# Nanobody swaps against a bacterial four helix bundle protein

A glutamate stands out from one helix of the target, a bacterial four helix bundle protein, amid a mix of charged and hydrophobic side chains. The binder is a 122-residue nanobody.

Target sequence: MSNNIIRDKSYKFALRIVKMYKYIVEEKKEYVLAKQLLRSGTSIGANVEEACAGQSKKDFISKLSIAQKESFETKYWLRLLKDSGIVEQRFVDSMLEDCEELIKIITKILVTTKANVK

Starting nanobody: QVQLVESGGALVQPGGSLRLSCAASGFTFNDYDMRWYRQAPGKEREWVATIFENSDVTAYEDSVKGRFTISRDDARNTVYLQMNSLKPEDTAVYYCAKDDGDDDFRPRSLSWGQGTQVTVSS

This is the structural model for those sequences.
């Protein structure tokens, strides 16, 4: 149940990140920060998928921990794009909501899974 | 036709509690994330909490974490927001929202209720 939710939500977030990336490149002509956002934002879901494909709880925790780190990095890039004035506040705030939701889900899964590991 | 009707807003003293309800109709309730937002006077509408589709998985904005609890009753097509330890800064119009599942980066495609006023003051 929780693995299905995090896989689905992180993939949907990655799709939104790709669209935001295209907007920043095409409309704002900002390439460097856009690439950083794309890399970290899409890596969340990529690492979630790797975690779910792993053969052990230890591998799952390792990969999901990477996804967690990428979600905090993504939050940083989003904040930077907003505070620098490159991207409209209302667009960034929408993405930050998604990012915060992912952080909360991933963190909860990690805490629960680590409590159950021997 | 999507309809969301919030209720339960009231005037309450600091430290008090309120339970907001959102009655939903016109869609398959279980299939959608449901959210609460709030808008304080002179401020932009801000996200408060989410309860994800077909689950009890929740997420909260930091300032309400530990004080507010979002829940859903799929049999009654209703979302709740239990608000405890209320503070004057929680004063706002609270909105229930249905996430339409849009994958665009722009502000979410959301269906909104009319809002319910929560006022926290002496």
């Amino acid at each position: 149940m929780s693995n299905n939710i995090i896989r689905d939500k992180s993939y949907k977030f990655a799709l939104r990140i790709v669209k935001m990336y295209k907007y920043i490149v095409e409309e704002k002509k900002e390439y460097v920060l856009a690439k950083q956002l794309l890399r970290s934002g899409t890596s969340i879901g990529a690492n979630v998928e790797e975690a779910c494909a792993g053969q052990s709880k230890k591998d799952f925790i390792s990969k999901l921990s990477i996804a967690q780190k990428e979600s905090f990095e993504t939050k940083y890039w989003l904040r930077l794009l907003k505070d620098s004035g490159i991207v409209e506040q209302r667009f960034v705030d929408s993405m930050l909501e998604d990012c915060e939701e992912l952080i909360k889900i991933i963190t909860k899964i990690l805490v629960t899974t680590k409590a159950n590991v021997k | 036709q999507v309809q969301l009707v919030e209720s339960g807003g009231a005037l309450v003293q600091p430290g008090g509690s309120l339970r907001l309800s959102c009655a939903a109709s016109g869609f398959t309730f279980n299939d959608y994330d449901m959210r609460w937002y709030r808008q304080a006077p002179g401020k932009e509408r801000e996200w408060v909490a989410t309860i994800f589709e077909n689950s009890d998985v929740t997420a909260y904005e930091d300032s309400v974490k530990g004080r507010f609890t979002i829940s859903r009753d799929d049999a009654r097509n209703t979302v709740y927001l239990q608000m405890n330890s209320l503070k004057p800064e929680d004063t706002a119009v609270y909105y229930c929202a249905k996430d339409d599942g849009d994958d665009d980066f722009r502000p979410r495609s959301l269906s909104w209720g009319q809002g319910t006023q929560v006022t926290v003051s002496s």

Every structure and outcome here comes from computation, and none is measured in an assay. Numbering runs sequentially along each chain, without an antibody scheme.

That glutamate, target Glu101, starts out against binder Arg35, Trp47, Thr50, Phe52 and Ala59. The binder's CDR3 loop lies over target Arg16 and Phe91.

## V57M/R106F

Binder Val57 in CDR2 grazes target Ser2 and Ile105. In CDR3, Arg106 rests on target Phe91 and makes a backbone hydrogen bond to Arg16. V57M/R106F is predicted to be favorable for binding and becomes the best design so far.

Met57 reaches target Lys108 and Phe106 keeps the arginine's partners, while binder Arg108 loses its salt bridge to target Glu97. Better hydrophobic packing is plausible at either position, so neither swap takes sole credit.

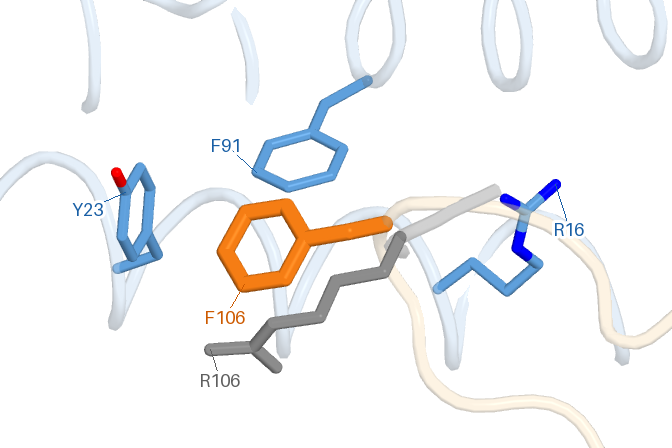
R106F, with the old side chain gray, the new one orange, and target Arg16, Tyr23 and Phe91 blue. Here and below, any dashes link polar atoms that lie close in one sampled model; only those that persist from model to model count as bonds in the text.

## F106M/R108Q

Binder Phe106 contacts target Arg16 and Phe91. Binder Arg108 forms salt bridges with target Asp98 and Glu101 and a backbone hydrogen bond to Ser94. Against the target, the F106M/R108Q form is predicted to perform far worse than the best design so far.

No reliable pose emerges. Losing the ring, the positive charge or both may be responsible.

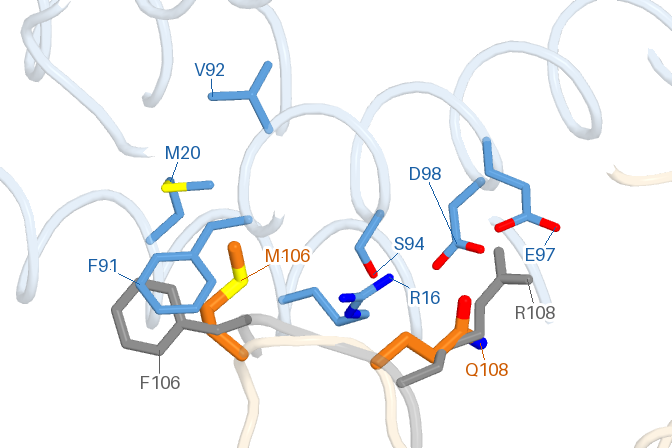
F106M/R108Q near target Arg16, Phe91, Ser94, Glu97 and Asp98.

## F106V

Binder Phe106, lying against target Phe91, now changes alone. Modeling suggests that, upon F106V, the binder loses affinity for the target.

Its placement is uncertain, but a short, branched valine probably cannot cover the surface that the ring does.

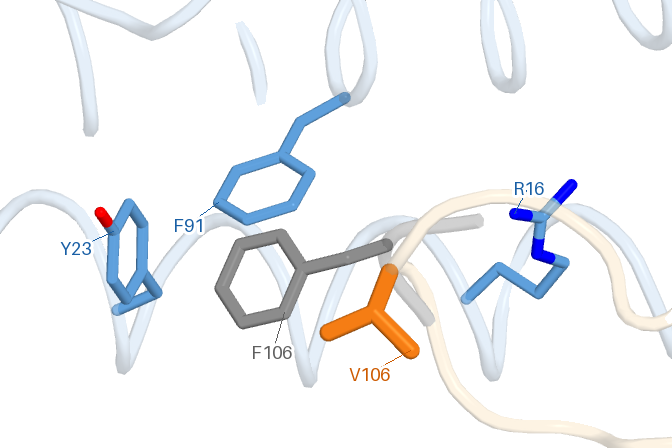
F106V beside target Arg16, Tyr23 and Phe91.

## F105W

Binder Phe105 in CDR3 sits against target Arg16, Lys19, Met20 and Tyr23. The model suggests that F105W leaves affinity about where it was, and the swap is not kept.

Trp105 gives up Arg16, including a backbone hydrogen bond, and reaches target Met95. Binder Ser55 and Thr58 pick up target Ile5 and Lys108, so gains and losses may cancel.

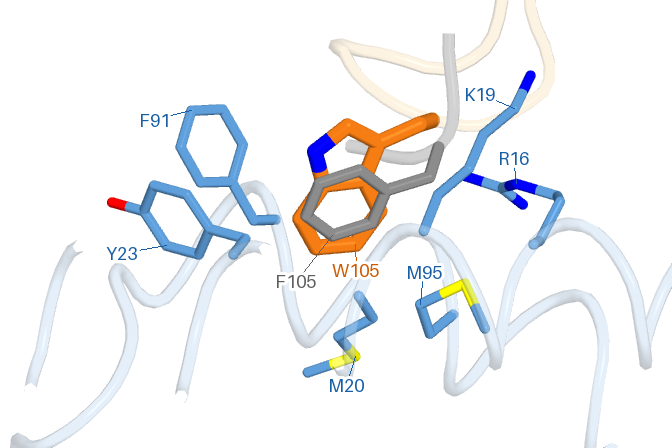
F105W among target Arg16, Lys19, Met20, Tyr23 and Met95.

## M57V/P107G

Binder Met57 leans on target Lys108, and CDR3's Pro107 on target Arg90 and Phe91. M57V/P107G is predicted to be strongly unfavorable for binding.

The complex cannot be modeled with confidence. Glycine may loosen the loop and remove packing, though the return to Val57 could contribute.

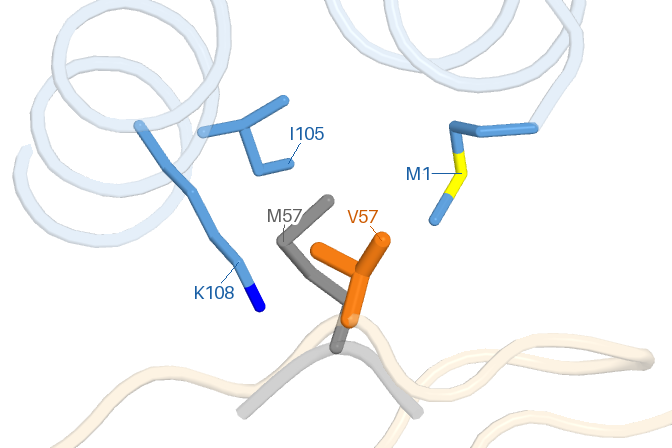
M57V near target Met1, Ile105 and Lys108.

## F52H/P107S

Binder Phe52 in CDR2 covers target Lys9, Glu101 and Ile105, while Pro107 meets target Arg90 and Phe91. The F52H/P107S form performs far worse in the model than the best design so far.

There is no dependable pose to inspect. Both swaps make a packing residue more polar, and either could account for the drop.

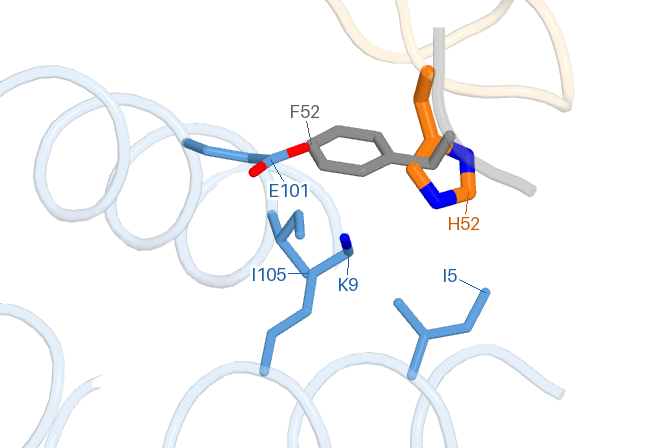
F52H beside target Ile5, Lys9, Glu101 and Ile105.

## D103S/F106W

Binder Asp103 in CDR3 only brushes target Arg16 and Lys19, and Phe106 contacts target Arg16 and Phe91. Modeling suggests that D103S/F106W costs the binder affinity.

Ser103 finds no lasting partner. Trp106 spreads over target Met20, Phe91 and Met95 but drops the backbone hydrogen bond to Arg16, and binder Arg108 loses its salt bridge to target Glu101. The added packing may not repay these polar losses.

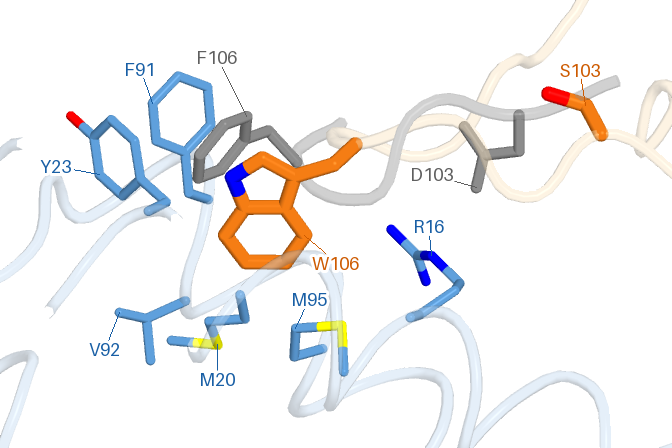
D103S/F106W with target Arg16, Met20, Phe91 and Met95.

## F105L/F106Y

Together, binder Phe105 and Phe106 cover target Arg16, Lys19, Met20, Tyr23 and Phe91. The model suggests that F105L/F106Y leaves affinity much lower than before.

The nanobody has no trustworthy placement. Leucine may fill this patch poorly, or the tyrosine hydroxyl may be costly to bury.

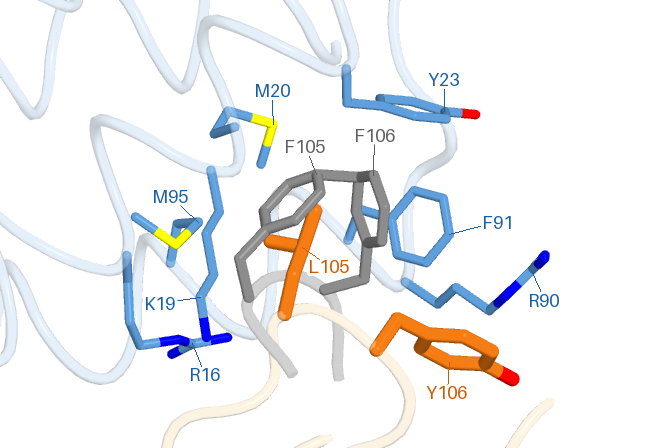
F105L/F106Y among target Arg16, Lys19, Met20, Tyr23 and Phe91.

## R35E/D56E

Binder Arg35 in CDR1 forms a salt bridge with target Glu101, and Asp56 in CDR2 skims target Lys108. R35E/D56E is computed to be highly unfavorable for binding.

The new contacts are unresolved. Repulsion between Glu35 and target Glu101 seems a likelier cause than the conservative swap at 56, though neither is tested alone.

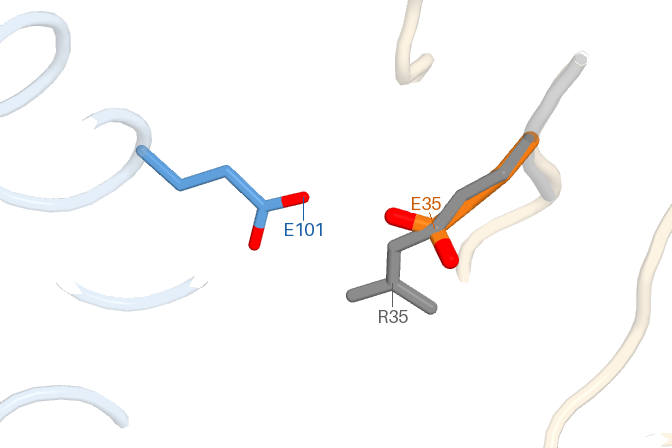
R35E and target Glu101, with the variant laid onto the earlier design's pose.

## F106L/R108Y

Binder Phe106 adjoins target Phe91, and Arg108 pairs with target Asp98 and Glu101. The F106L/R108Y form is expected to perform far worse than the best design so far.

No convincing complex appears. Tyrosine cannot replace the salt bridges, and leucine may fit Phe91 less well than a flat ring.

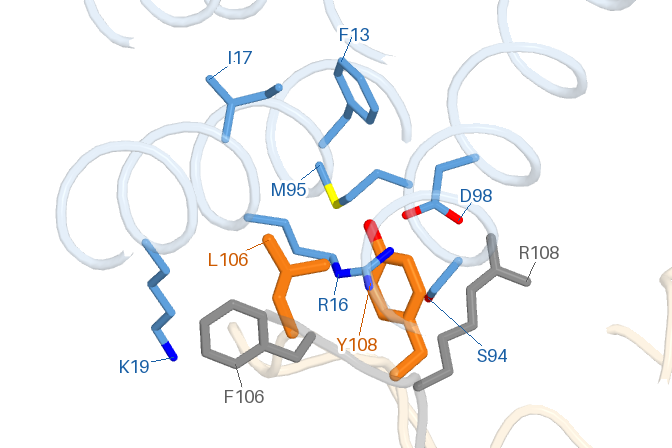
F106L/R108Y laid onto the earlier design's pose, near target Arg16, Ser94, Met95 and Asp98.

## D103Y

Binder Asp103 has only glancing contact with target Arg16 and Lys19. Modeling suggests that, upon D103Y, the binder loses affinity.

Tyr103 settles on target Leu15, and binder Arg108 regains its salt bridge to target Glu97. These added contacts do not explain the loss.

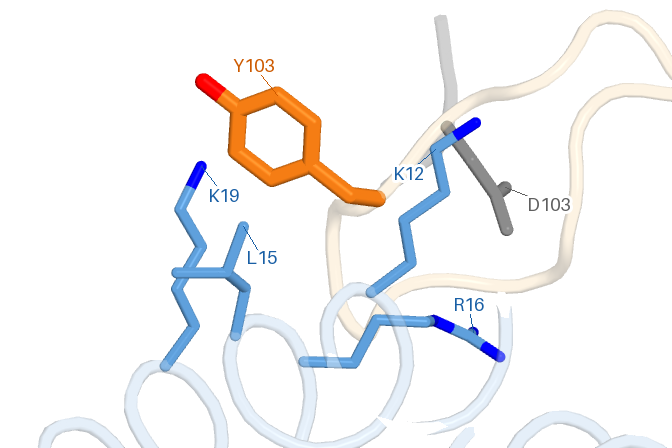
D103Y near target Lys12, Leu15, Arg16 and Lys19, with the old binder laid onto the new pose.

## A59Y/R108S

Binder Ala59 in CDR2 abuts target Lys104, and Arg108 engages target Ser94, Asp98 and Glu101. The model suggests that A59Y/R108S leaves affinity far lower than before.

The binding mode is unclear. Tyrosine may crowd the interface, and lost charge is again a suspect, although Arg108 has not been swapped alone.

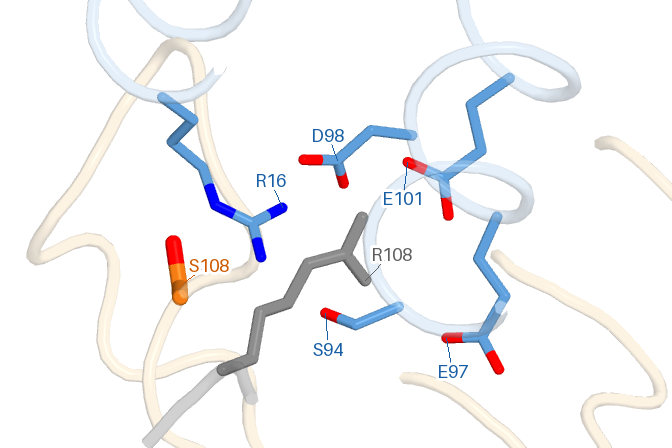
R108S laid onto the earlier design's pose, near target Ser94, Glu97, Asp98 and Glu101.

## F105Y

Binder Phe105 lies across target Arg16, Lys19, Met20 and Tyr23. F105Y is predicted to be roughly neutral for binding and is not carried forward.

Tyr105 merely grazes target Arg16, while binder Phe106 gains packing against target Lys19, and binder Arg108 against Arg16. The neighboring residues appear to compensate.

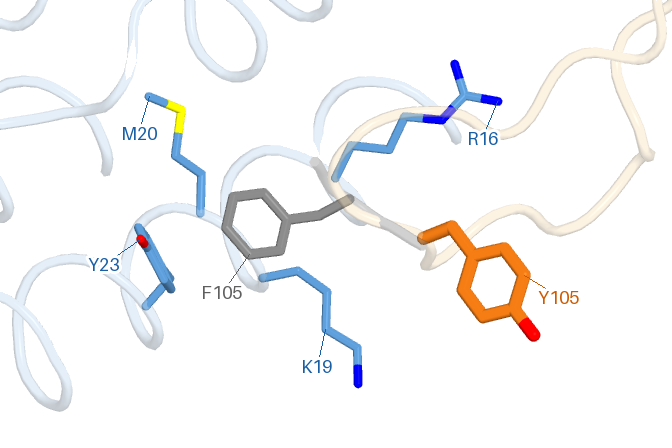
F105Y beside target Arg16, Lys19, Met20 and Tyr23.

## F106N

Binder Phe106 presses against target Phe91 and has a backbone hydrogen bond to Arg16. The F106N form is predicted to perform far worse than the best design so far.

The pose is too uncertain to read. Polar asparagine costs more than valine does, which suggests that this position needs hydrophobic surface.

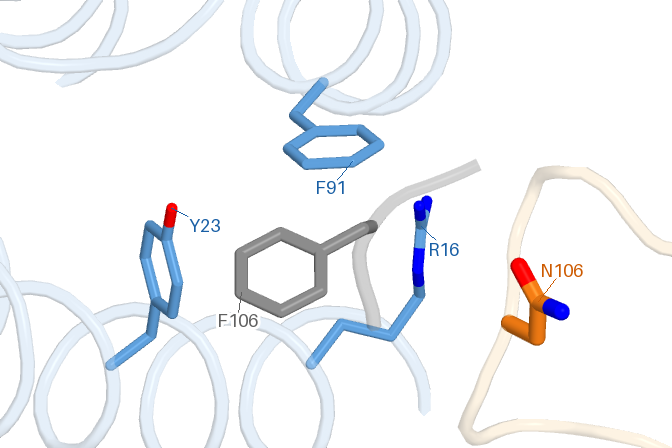
F106N laid onto the earlier design's pose, beside target Arg16, Tyr23 and Phe91.

## F52W/D103Y

Binder Phe52 touches target Lys9, Glu101 and Ile105, while Asp103 scarcely reaches target Arg16 and Lys19. Modeling suggests that, upon F52W/D103Y, the binder gains affinity. This becomes the best design so far.

Trp52 nestles among target Ile5, Ile6, Lys9, Leu102 and Ile105, and Tyr103 lies on target Lys12 and Leu15. Binder Trp47, Glu53 and Thr58 gain contacts with target Lys104, Lys9 and Lys108, respectively. Since D103Y alone fares worse, the gain probably depends on the larger ring filling a hydrophobic patch between helices.

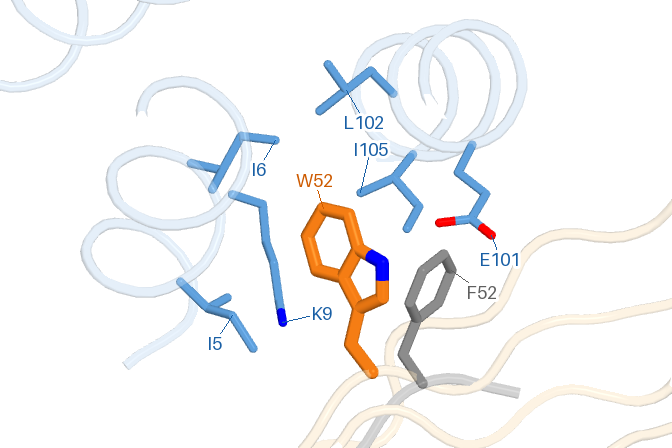
F52W among target Ile5, Ile6, Lys9, Glu101, Leu102 and Ile105.

## F29V

Binder Phe29 in CDR1 has no persistent contact with the target. The model suggests that F29V leaves affinity higher than before, so the swap is kept.

Val29 also lacks a steady partner. Binder Met57 gains packing against target Ile5, while binder Asp33 comes near the like charge of target Glu101. The contacts give no direct explanation, though the loops may settle differently.

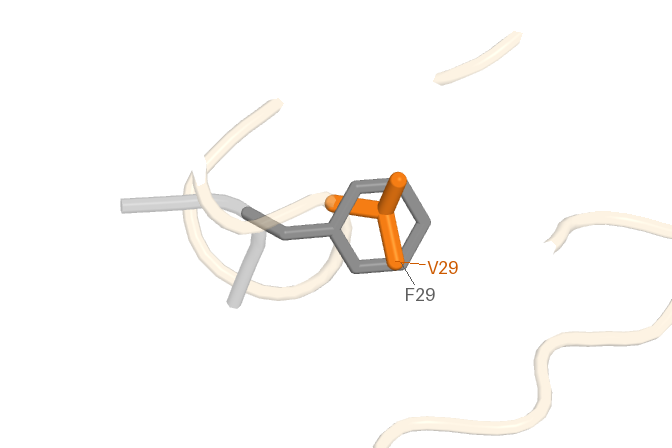
F29V, with no target residue close enough to draw.

## W52F

Binder Trp52 contacts target Ile5, Ile6, Lys9, Leu102 and Ile105, and now hydrogen bonds to Glu101. W52F is predicted to be strongly unfavorable for binding.

Phe52 misses target Ile6 and Leu102 and loses the hydrogen bond. Binder Tyr37, Thr50 and Glu53 also lose packing. This reversal isolates the value of tryptophan, which likely comes from its reach and its ring NH.

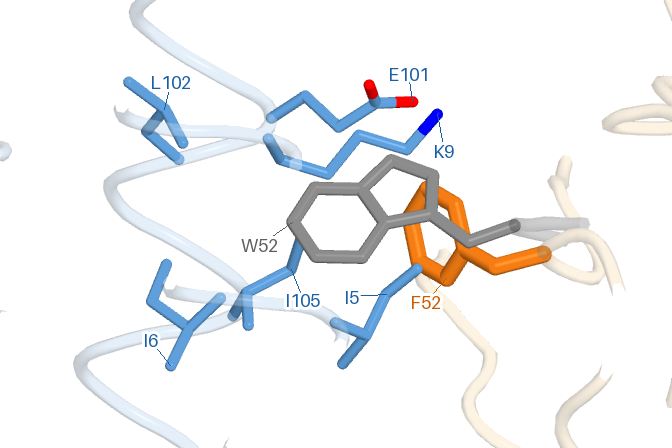
W52F among target Ile5, Ile6, Lys9, Glu101, Leu102 and Ile105.

## F29V/F52W/V57M/D103Y/R106F

The best design overall carries these swaps. It is predicted to bind far better than the start, and its interface is modeled with confidence.

Final sequence: QVQLVESGGALVQPGGSLRLSCAASGFTVNDYDMRWYRQAPGKEREWVATIWENSDMTAYEDSVKGRFTISRDDARNTVYLQMNSLKPEDTAVYYCAKDDGDYDFFPRSLSWGQGTQVTVSS

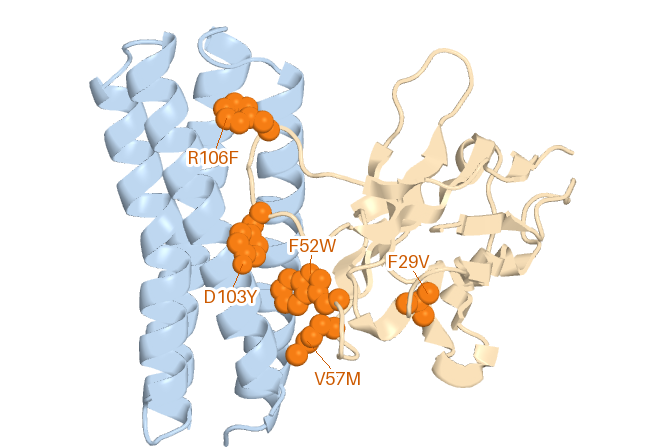
The final complex, with the target pale blue, the binder pale orange and the changed side chains as orange spheres.

## What this target wants

The predictions favor hydrophobic anchors on either side of a charged center. Binder position 52 does best with tryptophan, spanning target Ile5, Ile6, Leu102 and Ile105. Position 106 favors phenylalanine against target Tyr23 and Phe91. Binder Arg35 and Arg108 complement target Glu101, Glu97 and Asp98, and Pro107 meets target Phe91, though the evidence for these binder residues comes from paired swaps.

Binder position 105 tolerates phenylalanine, tyrosine or tryptophan, and valine is favored at 29, apparently indirectly. Met57 and Tyr103 add packing, but neither is shown to help alone. The predictions argue against shrinking 52, placing small or polar residues at 106 and, less directly, replacing Pro107 or removing the positive charges that face the target's acidic helix.